A binder for this site on an Actinomycetes monooxygenase faces a mixed chemical problem. Across helices and strands, nonpolar side chains lie among glutamates, arginines and amides, and any polar group that the binder covers needs a partner to replace the water it loses.

Target sequence: MSVEDTPDASEITFVNRFTVHAEPEEFERVFADTAAFMTRQPGFVQHTLVRHAVKPDSYVNIARWRSEADLQLAVRQPEFQAHAAVLRTVSTSEPNVYRPVQERVSGGDGPGGR

Starting antibody Fv: VH: QVQLQESGPGLVKPSETLSLTCTVSGFDVFYKNLHWVRQAPGKGLEWLGVISNFGETKYNTPFTSRLTISVDTSKNQFSLKLSSVTAADTAVYYCAREFDGAFLHWGQGTLVTVSS VL: EIVLTQSPDFQSVTPKEKVTITCRASQSVSNLLHWYQQKPDQSPKLLIKHASELMSGIPSRFSGSGSGTDFTLTINSLEAEDAATYYCQQHKNSPWTFGQGTKLEIK

Predicted complex (target, then binder):
Amino acid sequence: MSVEDTPDASEITFVNRFTVHAEPEEFERVFADTAAFMTRQPGFVQHTLVRHAVKPDSYVNIARWRSEADLQLAVRQPEFQAHAAVLRTVSTSEPNVYRPVQERVSGGDGPGGR
Amino acid sequence: QVQLQESGPGLVKPSETLSLTCTVSGFDVFYKNLHWVRQAPGKGLEWLGVISNFGETKYNTPFTSRLTISVDTSKNQFSLKLSSVTAADTAVYYCAREFDGAFLHWGQGTLVTVSS
Amino acid sequence: EIVLTQSPDFQSVTPKEKVTITCRASQSVSNLLHWYQQKPDQSPKLLIKHASELMSGIPSRFSGSGSGTDFTLTINSLEAEDAATYYCQQHKNSPWTFGQGTKLEIK
């Protein structure tokens, strides 16, 4: 078992914490429209939007991009800025960029693997 | 640690443009919502506007025709330009970083006097 | 635009007393209201965010309450160092706005 795997040196993890001030379903709908745009952008890898287990107005988006340059190109597009403007009507956010230093994935392939 | 500091000329002539720069450390301006707030001598706090993460701006209504807020990501700075100033624009100007819709981090403030 | 009206504008206060400052919004701001303390020649200092959440490092004698349109900042057992001007601020709608301020002085 590997103790650690080193990710691609250019890859970043984008972590954006939201404080939501509209109904959770409205925020999630607005976020889904933004995510649909982002998932089509060059360099996008994956994301997970999570809600705080206890604080119903607290969400975090955790996204992986092949590079910070790819993220910045995506968010400079007018289409993203329109989505971001809508998100600001229902939430505030605190984004941060991280570089991965350790990553582990359980087991790999199970029965019927690839 | 997060720090903000305003800089620019302390004296501006009427009808000219007031120009200030906020130099920051401890964070990247591109990813944060960054605000300008002013306070005329002996008066209360007045919100001027914001440049949101990724570059969108919003300005307080009286300033929409005169105010420009911008970022310089290469210098990690953001700035304010207020055109056509009058004595009513004399104030201490603060830059501030948004935290959950509030202002946790402020610059020290810089007094700008508009006078002939 | 959401107007925030504070009461009182000014109050002369005695140490150890309980002090209450109110902020009334012209329309609902939910809990999206914050309180600041400003001492002479200093930047404002965030005391409370989201109506009632006390910020780290702020003395426990400060508390906030309210929701919607009516908000209260309370100083329970005032100290001399609490002489300052206090502001509320909302972020529910753009433009963001501050109350006109409440100045507390020590008798």
């Amino acid at each position: 078992m590997s103790v650690e795997d080193t990710p691609d040196a250019s890859e970043i993890t984008f972590v954006n914490r939201f404080t939501v001030h509209a109904e959770p379903e409205e925020f999630e709908r607005v976020f889904a429209d933004t995510a649909a745009f982002m998932t089509r952008q060059p360099g996008f890898v994956q994301h997970t939007l999570v809600r705080h287990a206890v604080k119903p107005d607290s969400y975090v988006n955790i996204a992986r991009w092949r590079s910070e340059a790819d993220l910045q190109l995506a968010v400079r597009q007018p289409e993203f800025q329109a989505h971001a403007a809508v998100l600001r009507t229902v939430s505030t956010s605190e984004p941060n960029v991280y570089r991965p230093v350790q990553e582990r994935v359980s087991g790999g392939d199970g029965p019927g693997g690839r | 640690q997060v720090q903000l500091q305003e800089s620019g000329p302390g004296l501006v002539k009427p009808s000219e443009t007031l120009s200030l720069t906020c130099t920051v450390s401890g964070f990247d301006v591109f990813y944060k919502n960054l605000h300008w707030v002013r306070q005329a001598p002996g008066k209360g706090l007045e919100w001027l506007g914001v440049i949101s993460n990724f570059g969108e701006t919003k300005y307080n209504t009286p300033f929409t025709s005169r105010l420009t807020i911008s970022v310089d990501t290469s210098k990690n700075q953001f700035s304010l330009k207020l055109s056509s100033v009058t004595a009513a624009d004399t104030a201490v100007y603060y830059c501030a970083r948004e935290f959950d819709g509030a202002f946790l981090h402020w610059g020290q403030g810089t007094l700008v006097t508009v006078s002939s | 635009e959401i107007v925030l009206t504070q009461s009182p504008d000014f109050q002369s206060v005695t140490p150890k007393e309980k002090v209450t400052i109110t902020c009334r919004a012209s329309q609902s701001v939910s809990n999206l209201l914050h309180w600041y303390q400003q001492k002479p020649d200093q930047s404002p200092k965030l005391l409370i965010k989201h109506a009632s959440e006390l910020m780290s490092g702020i003395p426990s004698r400060f508390s906030g309450s309210g929701s919607g349109t009516d908000f209260t900042l309370t100083i329970n057992s005032l100290e001399a160092e609490d002489a300052a001007t206090y502001y509320c601020q909302q972020h529910k709608n753009s433009p963001w706005t501050f109350g006109q301020g409440t100045k507390l002085e020590i008798k």

HC and LC mark the antibody's heavy and light chains, and residues without a chain label belong to the target. Numbering is sequential along each chain. All structures and binding outcomes here are computed, and none is measured. Each candidate is compared with the parent sequence, the best design up to that point.

## Candidate 1

What follows from changing HC Tyr31 to Arg in CDR-H1 and LC Leu32 to Ile in CDR-L1?

Prediction: The pair is strongly disfavored by the calculation. In the parent sequence, HC Tyr31 rests against Phe14 and Val97 and hydrogen-bonds to Glu68 and Gln72, while LC Leu32 touches His21. The candidate cannot be placed reliably on the target. Arginine may suit that partly nonpolar site poorly, but neither edit is isolated.

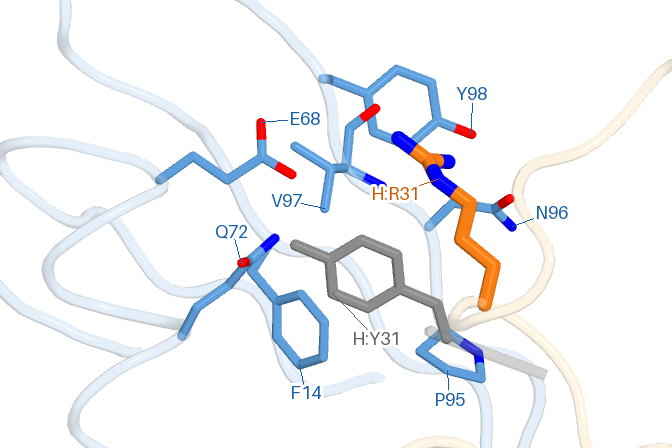
HC Tyr31 to Arg, overlaid on the parent pose near Phe14, Glu68 and Gln72, with the old side chain gray, the new orange and target residues blue. Each close-up shows one of several predicted models, with close polar atoms joined by dashes; some don't hold up in repeat predictions, and the text doesn't count them.

## Candidate 2

How does HC Lys32 to Val fare alongside HC Arg97 to Ser?

Prediction: This candidate scores far below the parent sequence. HC Lys32, in CDR-H1, forms a salt bridge with Glu94 and hydrogen bonds to Asn96 and the Pro95 backbone, while HC Arg97, in CDR-H3, grazes Glu94. No dependable binding arrangement emerges after the edits, plausibly because two positive charges near Glu94 are gone.

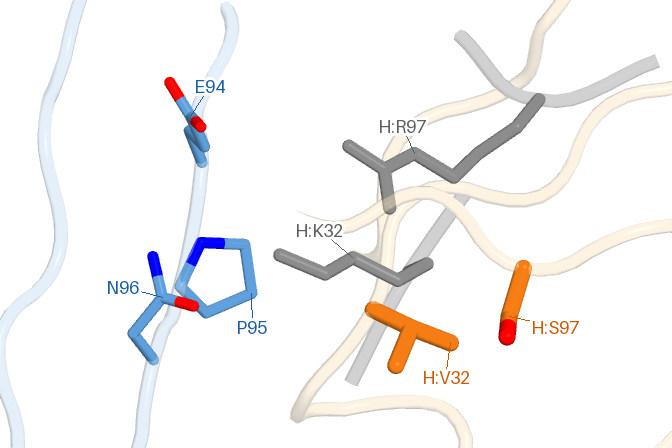
HC Lys32 to Val and HC Arg97 to Ser, with Glu94, Pro95 and Asn96.

## Candidate 3

Does lengthening HC Asn53 to Gln in CDR-H2 matter?

Prediction: It scores about level with the parent sequence and is not kept. Glutamine retains the Ser93 hydrogen bond and Pro95 contact but gives up both hydrogen bonds to Arg88. A new backbone hydrogen bond from HC Asp100 to Glu94 may offset that loss.

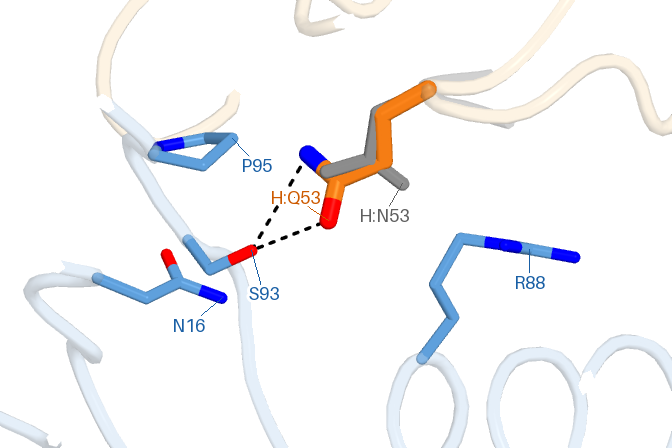
HC Asn53 to Gln, with Arg88, Ser93 and Pro95.

## Candidate 4

What does the neighboring edit HC Ser52 to Phe do?

Prediction: It gives a better predicted binder, which becomes the parent sequence. Serine touches Arg88 and hydrogen-bonds to it. Phenylalanine keeps only the packing, and HC Asn53 also loses its hydrogen bonds to Arg88 and Ser93. An aromatic face can attract arginine's flat, positive guanidinium group, which may outweigh those losses.

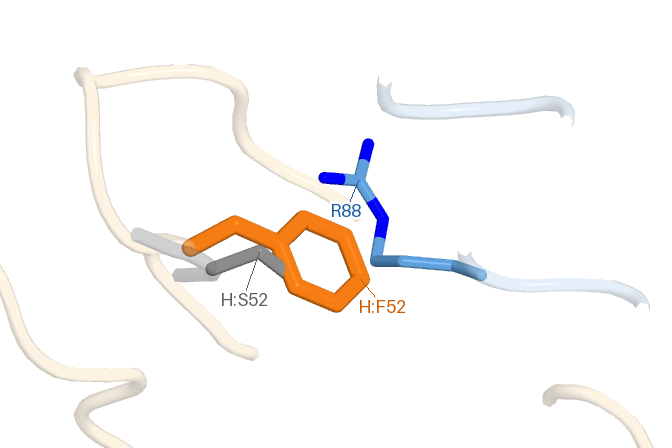
HC Ser52 to Phe beside Arg88.

## Candidate 5

What if HC Tyr31 to Arg accompanies HC Asp100 to Tyr in CDR-H3?

Prediction: The candidate is much less likely to bind, by the model. HC Asp100 pairs with Arg17 and hydrogen-bonds to Thr19, and neutral tyrosine cannot replace its charge. The ring against Phe14 and Val97 also disappears. With two edits and no trustworthy pose, the cost cannot be divided between them.

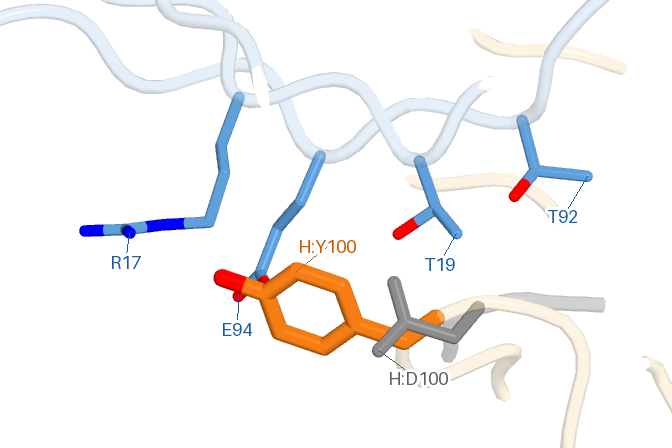
HC Asp100 to Tyr, with Arg17 and Thr19.

## Candidate 6

How does the aliphatic replacement HC Phe52 to Ile compare?

Prediction: It scores far below the parent sequence. Isoleucine still lies against Arg88, so the contacts alone do not explain the drop. A branched hydrocarbon may be a poor substitute for a flat ring beside that charge.

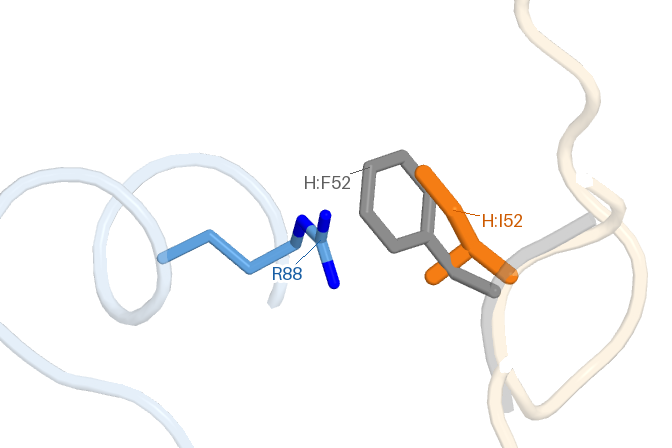
HC Phe52 to Ile beside Arg88.

## Candidate 7

What about HC Phe52 to Leu, which branches farther from the backbone?

Prediction: This is expected to be a weaker binder than the parent sequence. Leucine keeps the Arg88 contact, and HC Asn53 regains its hydrogen bonds to that arginine, apparently without making up for the ring. The penalty is smaller than isoleucine's, so shape probably matters too.

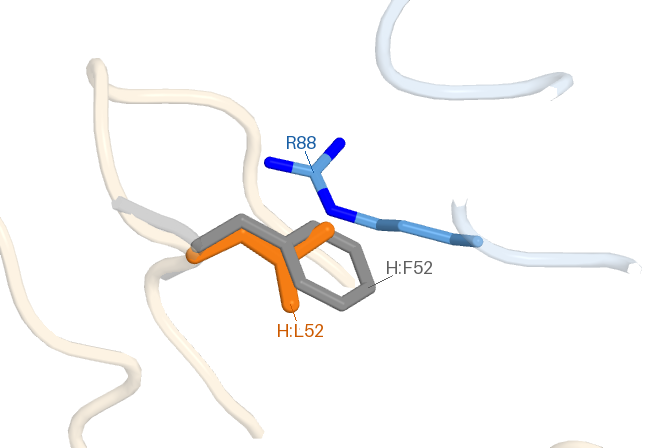
HC Phe52 to Leu beside Arg88.

## Candidate 8

What comes of reversing a CDR-H3 charge with HC Glu98 to Arg?

Prediction: The calculation strongly disfavors it. The glutamate only brushes Thr92 and Glu94, and arginine finds no lasting target partner. Meanwhile HC Asp100 loses its salt bridge to Arg17, suggesting that a residue with little direct contact can help position its neighbors.

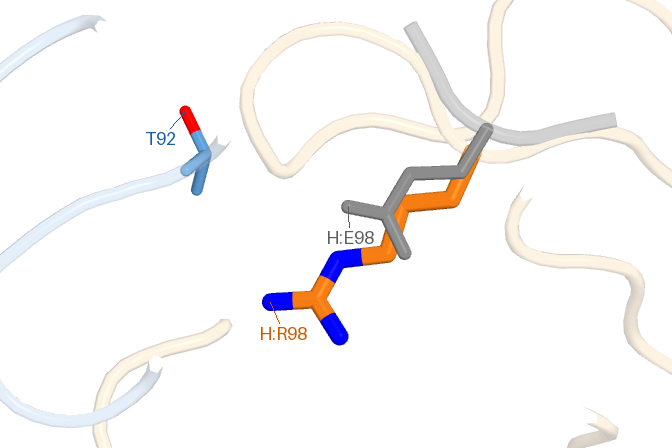
HC Glu98 to Arg near Thr92.

## Candidate 9

How does HC Asn53 to Gln fare with HC Phe52 now present?

Prediction: It scores above the parent sequence and is carried forward. In this background asparagine merely rests on Pro95. Glutamine keeps that contact and hydrogen-bonds to both the side chain and backbone of Ser93. Its extra reach seems to matter now that asparagine no longer bonds to the target, which would explain the contrast with candidate 3.

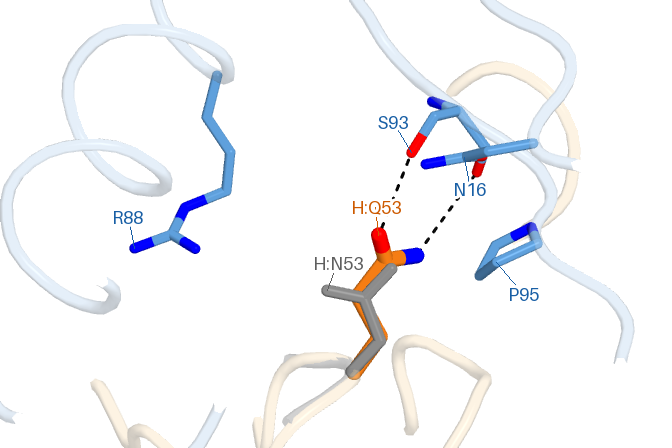
HC Asn53 to Gln, with Arg88, Ser93 and Pro95.

## Candidate 10

What results from HC Tyr31 to Ser together with HC Phe99 to His in CDR-H3?

Prediction: The result is a much poorer predicted binder. Serine loses the tyrosine's packing and hydrogen bonds and scarcely reaches Pro95. HC Phe99 lies against Glu94, whereas histidine only skims Glu94 and Arg17. HC Phe30 also leaves Arg76, and the parent sequence's salt bridge from HC Arg97 to Glu94 breaks. Either edit could contribute to this wider loosening.

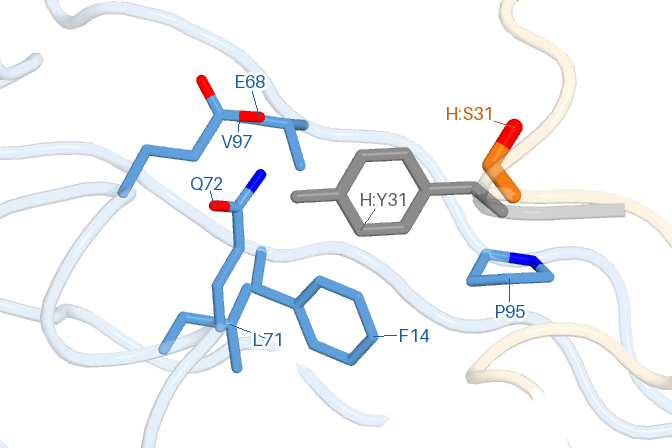
HC Tyr31 to Ser, with Phe14, Glu68, Gln72, Pro95 and Val97.

## Candidate 11

What happens when HC Gln53 to Leu removes the amide?

Prediction: Binding becomes far less likely, by the model. Leucine still meets Pro95, but its side chain cannot hydrogen-bond to Ser93. HC Phe54 loses contact with Phe14, although HC Tyr31 gains one with Leu71. This part of the strand appears to need a polar partner.

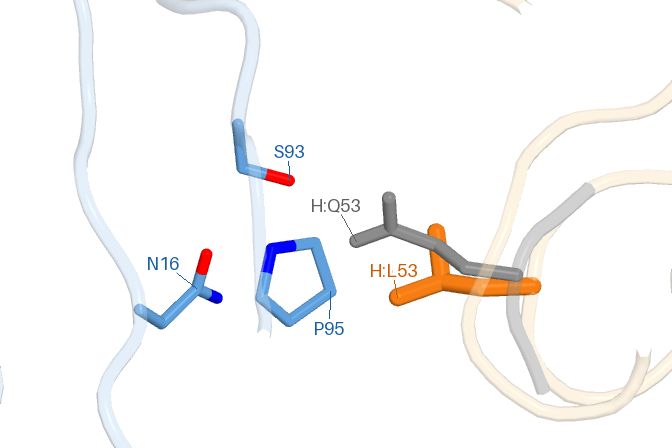
HC Gln53 to Leu, with Asn16, Ser93 and Pro95.

## Candidate 12

How does HC Phe52 to Leu behave next to HC Gln53?

Prediction: It again scores below the parent sequence. Both side chains contact Arg88, so the difference probably lies in the kind of surface they offer. The preference for the ring holds with either amide next door.

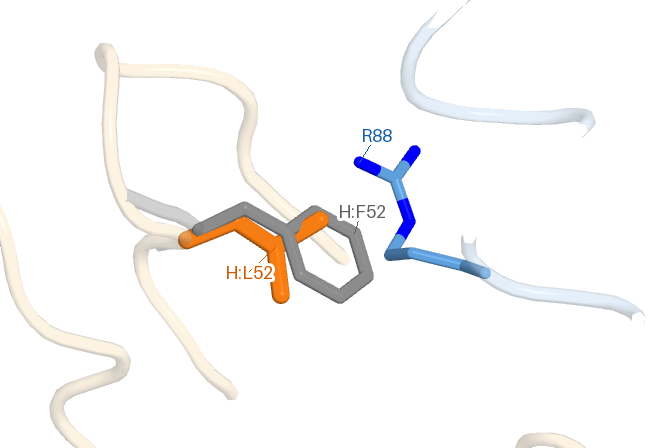
HC Phe52 to Leu, with Arg88.

## Candidate 13

What is the effect of HC Tyr31 to Phe, which removes only a hydroxyl?

Prediction: The edit is disfavored by the calculation. The ring stays against Phe14 and Val97 and adds Leu71 and Pro95, but the hydrogen bonds to Glu68 and Gln72 vanish. This single edit suggests that those bonds are worth more than the added nonpolar contact.

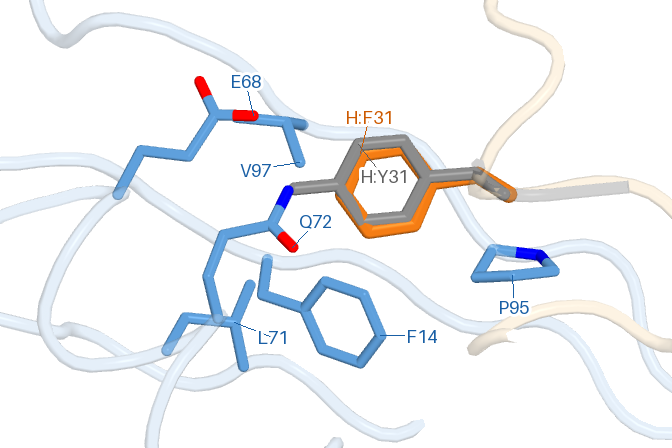
HC Tyr31 to Phe, with Phe14, Glu68, Leu71 and Gln72.

## Candidate 14

Where does shortening HC Phe52 to Ala leave the design?

Prediction: It scores far below the parent sequence. The methyl group hardly reaches Arg88, so the likely cause is lost packing, with no hydroxyl like the original serine's to compensate.

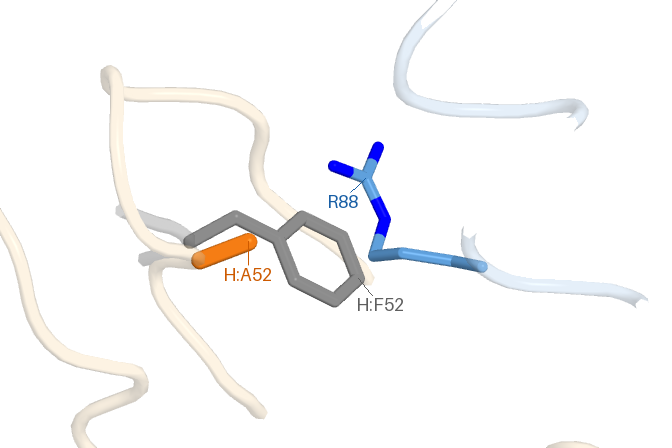
HC Phe52 to Ala beside Arg88.

## Candidate 15

What do HC Phe30 to Asp in CDR-H1 and HC Phe54 to Lys in CDR-H2 do together?

Prediction: A much weaker binder is expected. HC Phe30 lies along Gln72, Val75 and Arg76. HC Phe54 nestles among Phe14, Val75, Phe80 and Pro95, its backbone hydrogen-bonded to Gln81. The edited antibody has no convincing placement. Burying charges on this largely nonpolar surface is probably costly, though neither edit is tested alone.

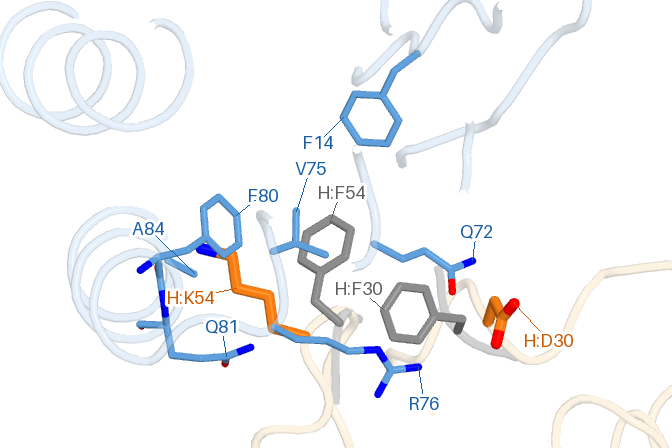
HC Phe30 to Asp and HC Phe54 to Lys, overlaid on the parent pose near Phe14, Val75, Arg76 and Phe80.

## Candidate 16

How do HC Asp28 to Arg and HC Lys32 to Arg, both in CDR-H1, fare?

Prediction: The pair is favored by the calculation and is kept. At HC position 28, a like-charge approach to Glu68 becomes a salt bridge. HC Arg32 preserves lysine's links to Glu94, Asn96 and the Pro95 backbone and adds packing against Glu94. Elsewhere, HC Tyr31 gains contact with Pro95, and HC Gln53 loses its bond to the Ser93 backbone. Better charge matching is a plausible reason, but neither edit can be credited separately.

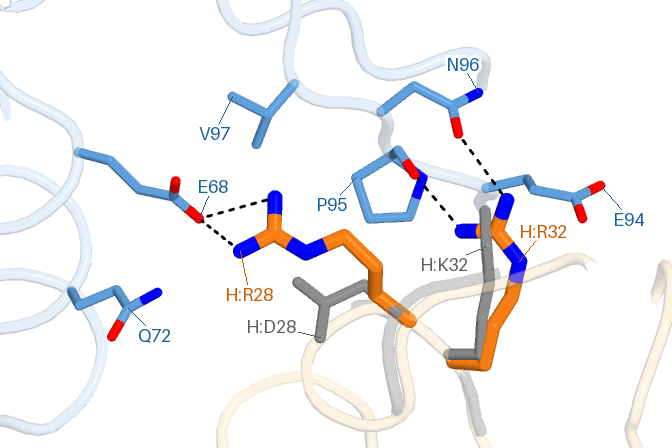
HC Asp28 to Arg and HC Lys32 to Arg, with Glu68, Glu94, Pro95 and Asn96.

## What the target wants

Candidate 16 is the best design overall and scores far above the start, with a confidently predicted interface. It carries HC Asp28 to Arg, HC Lys32 to Arg, HC Ser52 to Phe and HC Asn53 to Gln.

Final sequence: VH: QVQLQESGPGLVKPSETLSLTCTVSGFRVFYRNLHWVRQAPGKGLEWLGVIFQFGETKYNTPFTSRLTISVDTSKNQFSLKLSSVTAADTAVYYCAREFDGAFLHWGQGTLVTVSS VL: EIVLTQSPDFQSVTPKEKVTITCRASQSVSNLLHWYQQKPDQSPKLLIKHASELMSGIPSRFSGSGSGTDFTLTINSLEAEDAATYYCQQHKNSPWTFGQGTKLEIK

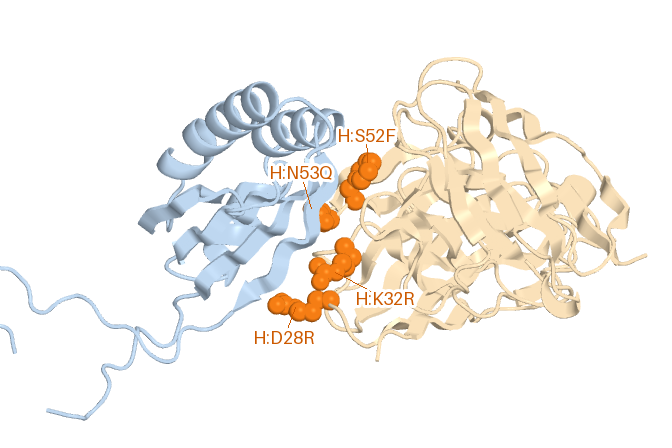
The final complex, with the target pale blue, the binder pale orange and side chains that differ from the start as orange spheres.

The predictions favor an interface built around heavy-chain aromatic rings. HC Phe30 and HC Phe54 cover the surface around Val75, HC Tyr31 combines packing with hydrogen bonds to Glu68 and Gln72, and HC Phe52 lies against Arg88. Beside that last ring, HC position 53 does best with an amide long enough to reach Ser93. The light chain adds LC Leu32 against His21.

Around the rings, the favored design matches charges: HC Arg28 faces Glu68, HC Arg32 and HC Arg97 face Glu94, HC Glu56 faces Arg88, and HC Asp100 faces Arg17.

Single-edit predictions argue against aliphatic side chains at HC position 52, leucine at HC position 53, arginine at HC position 98 and removal of the HC Tyr31 hydroxyl. Paired edits suggest, less specifically, avoiding charged or smaller replacements for the interface rings and keeping the charged partners of Glu94 and Arg17.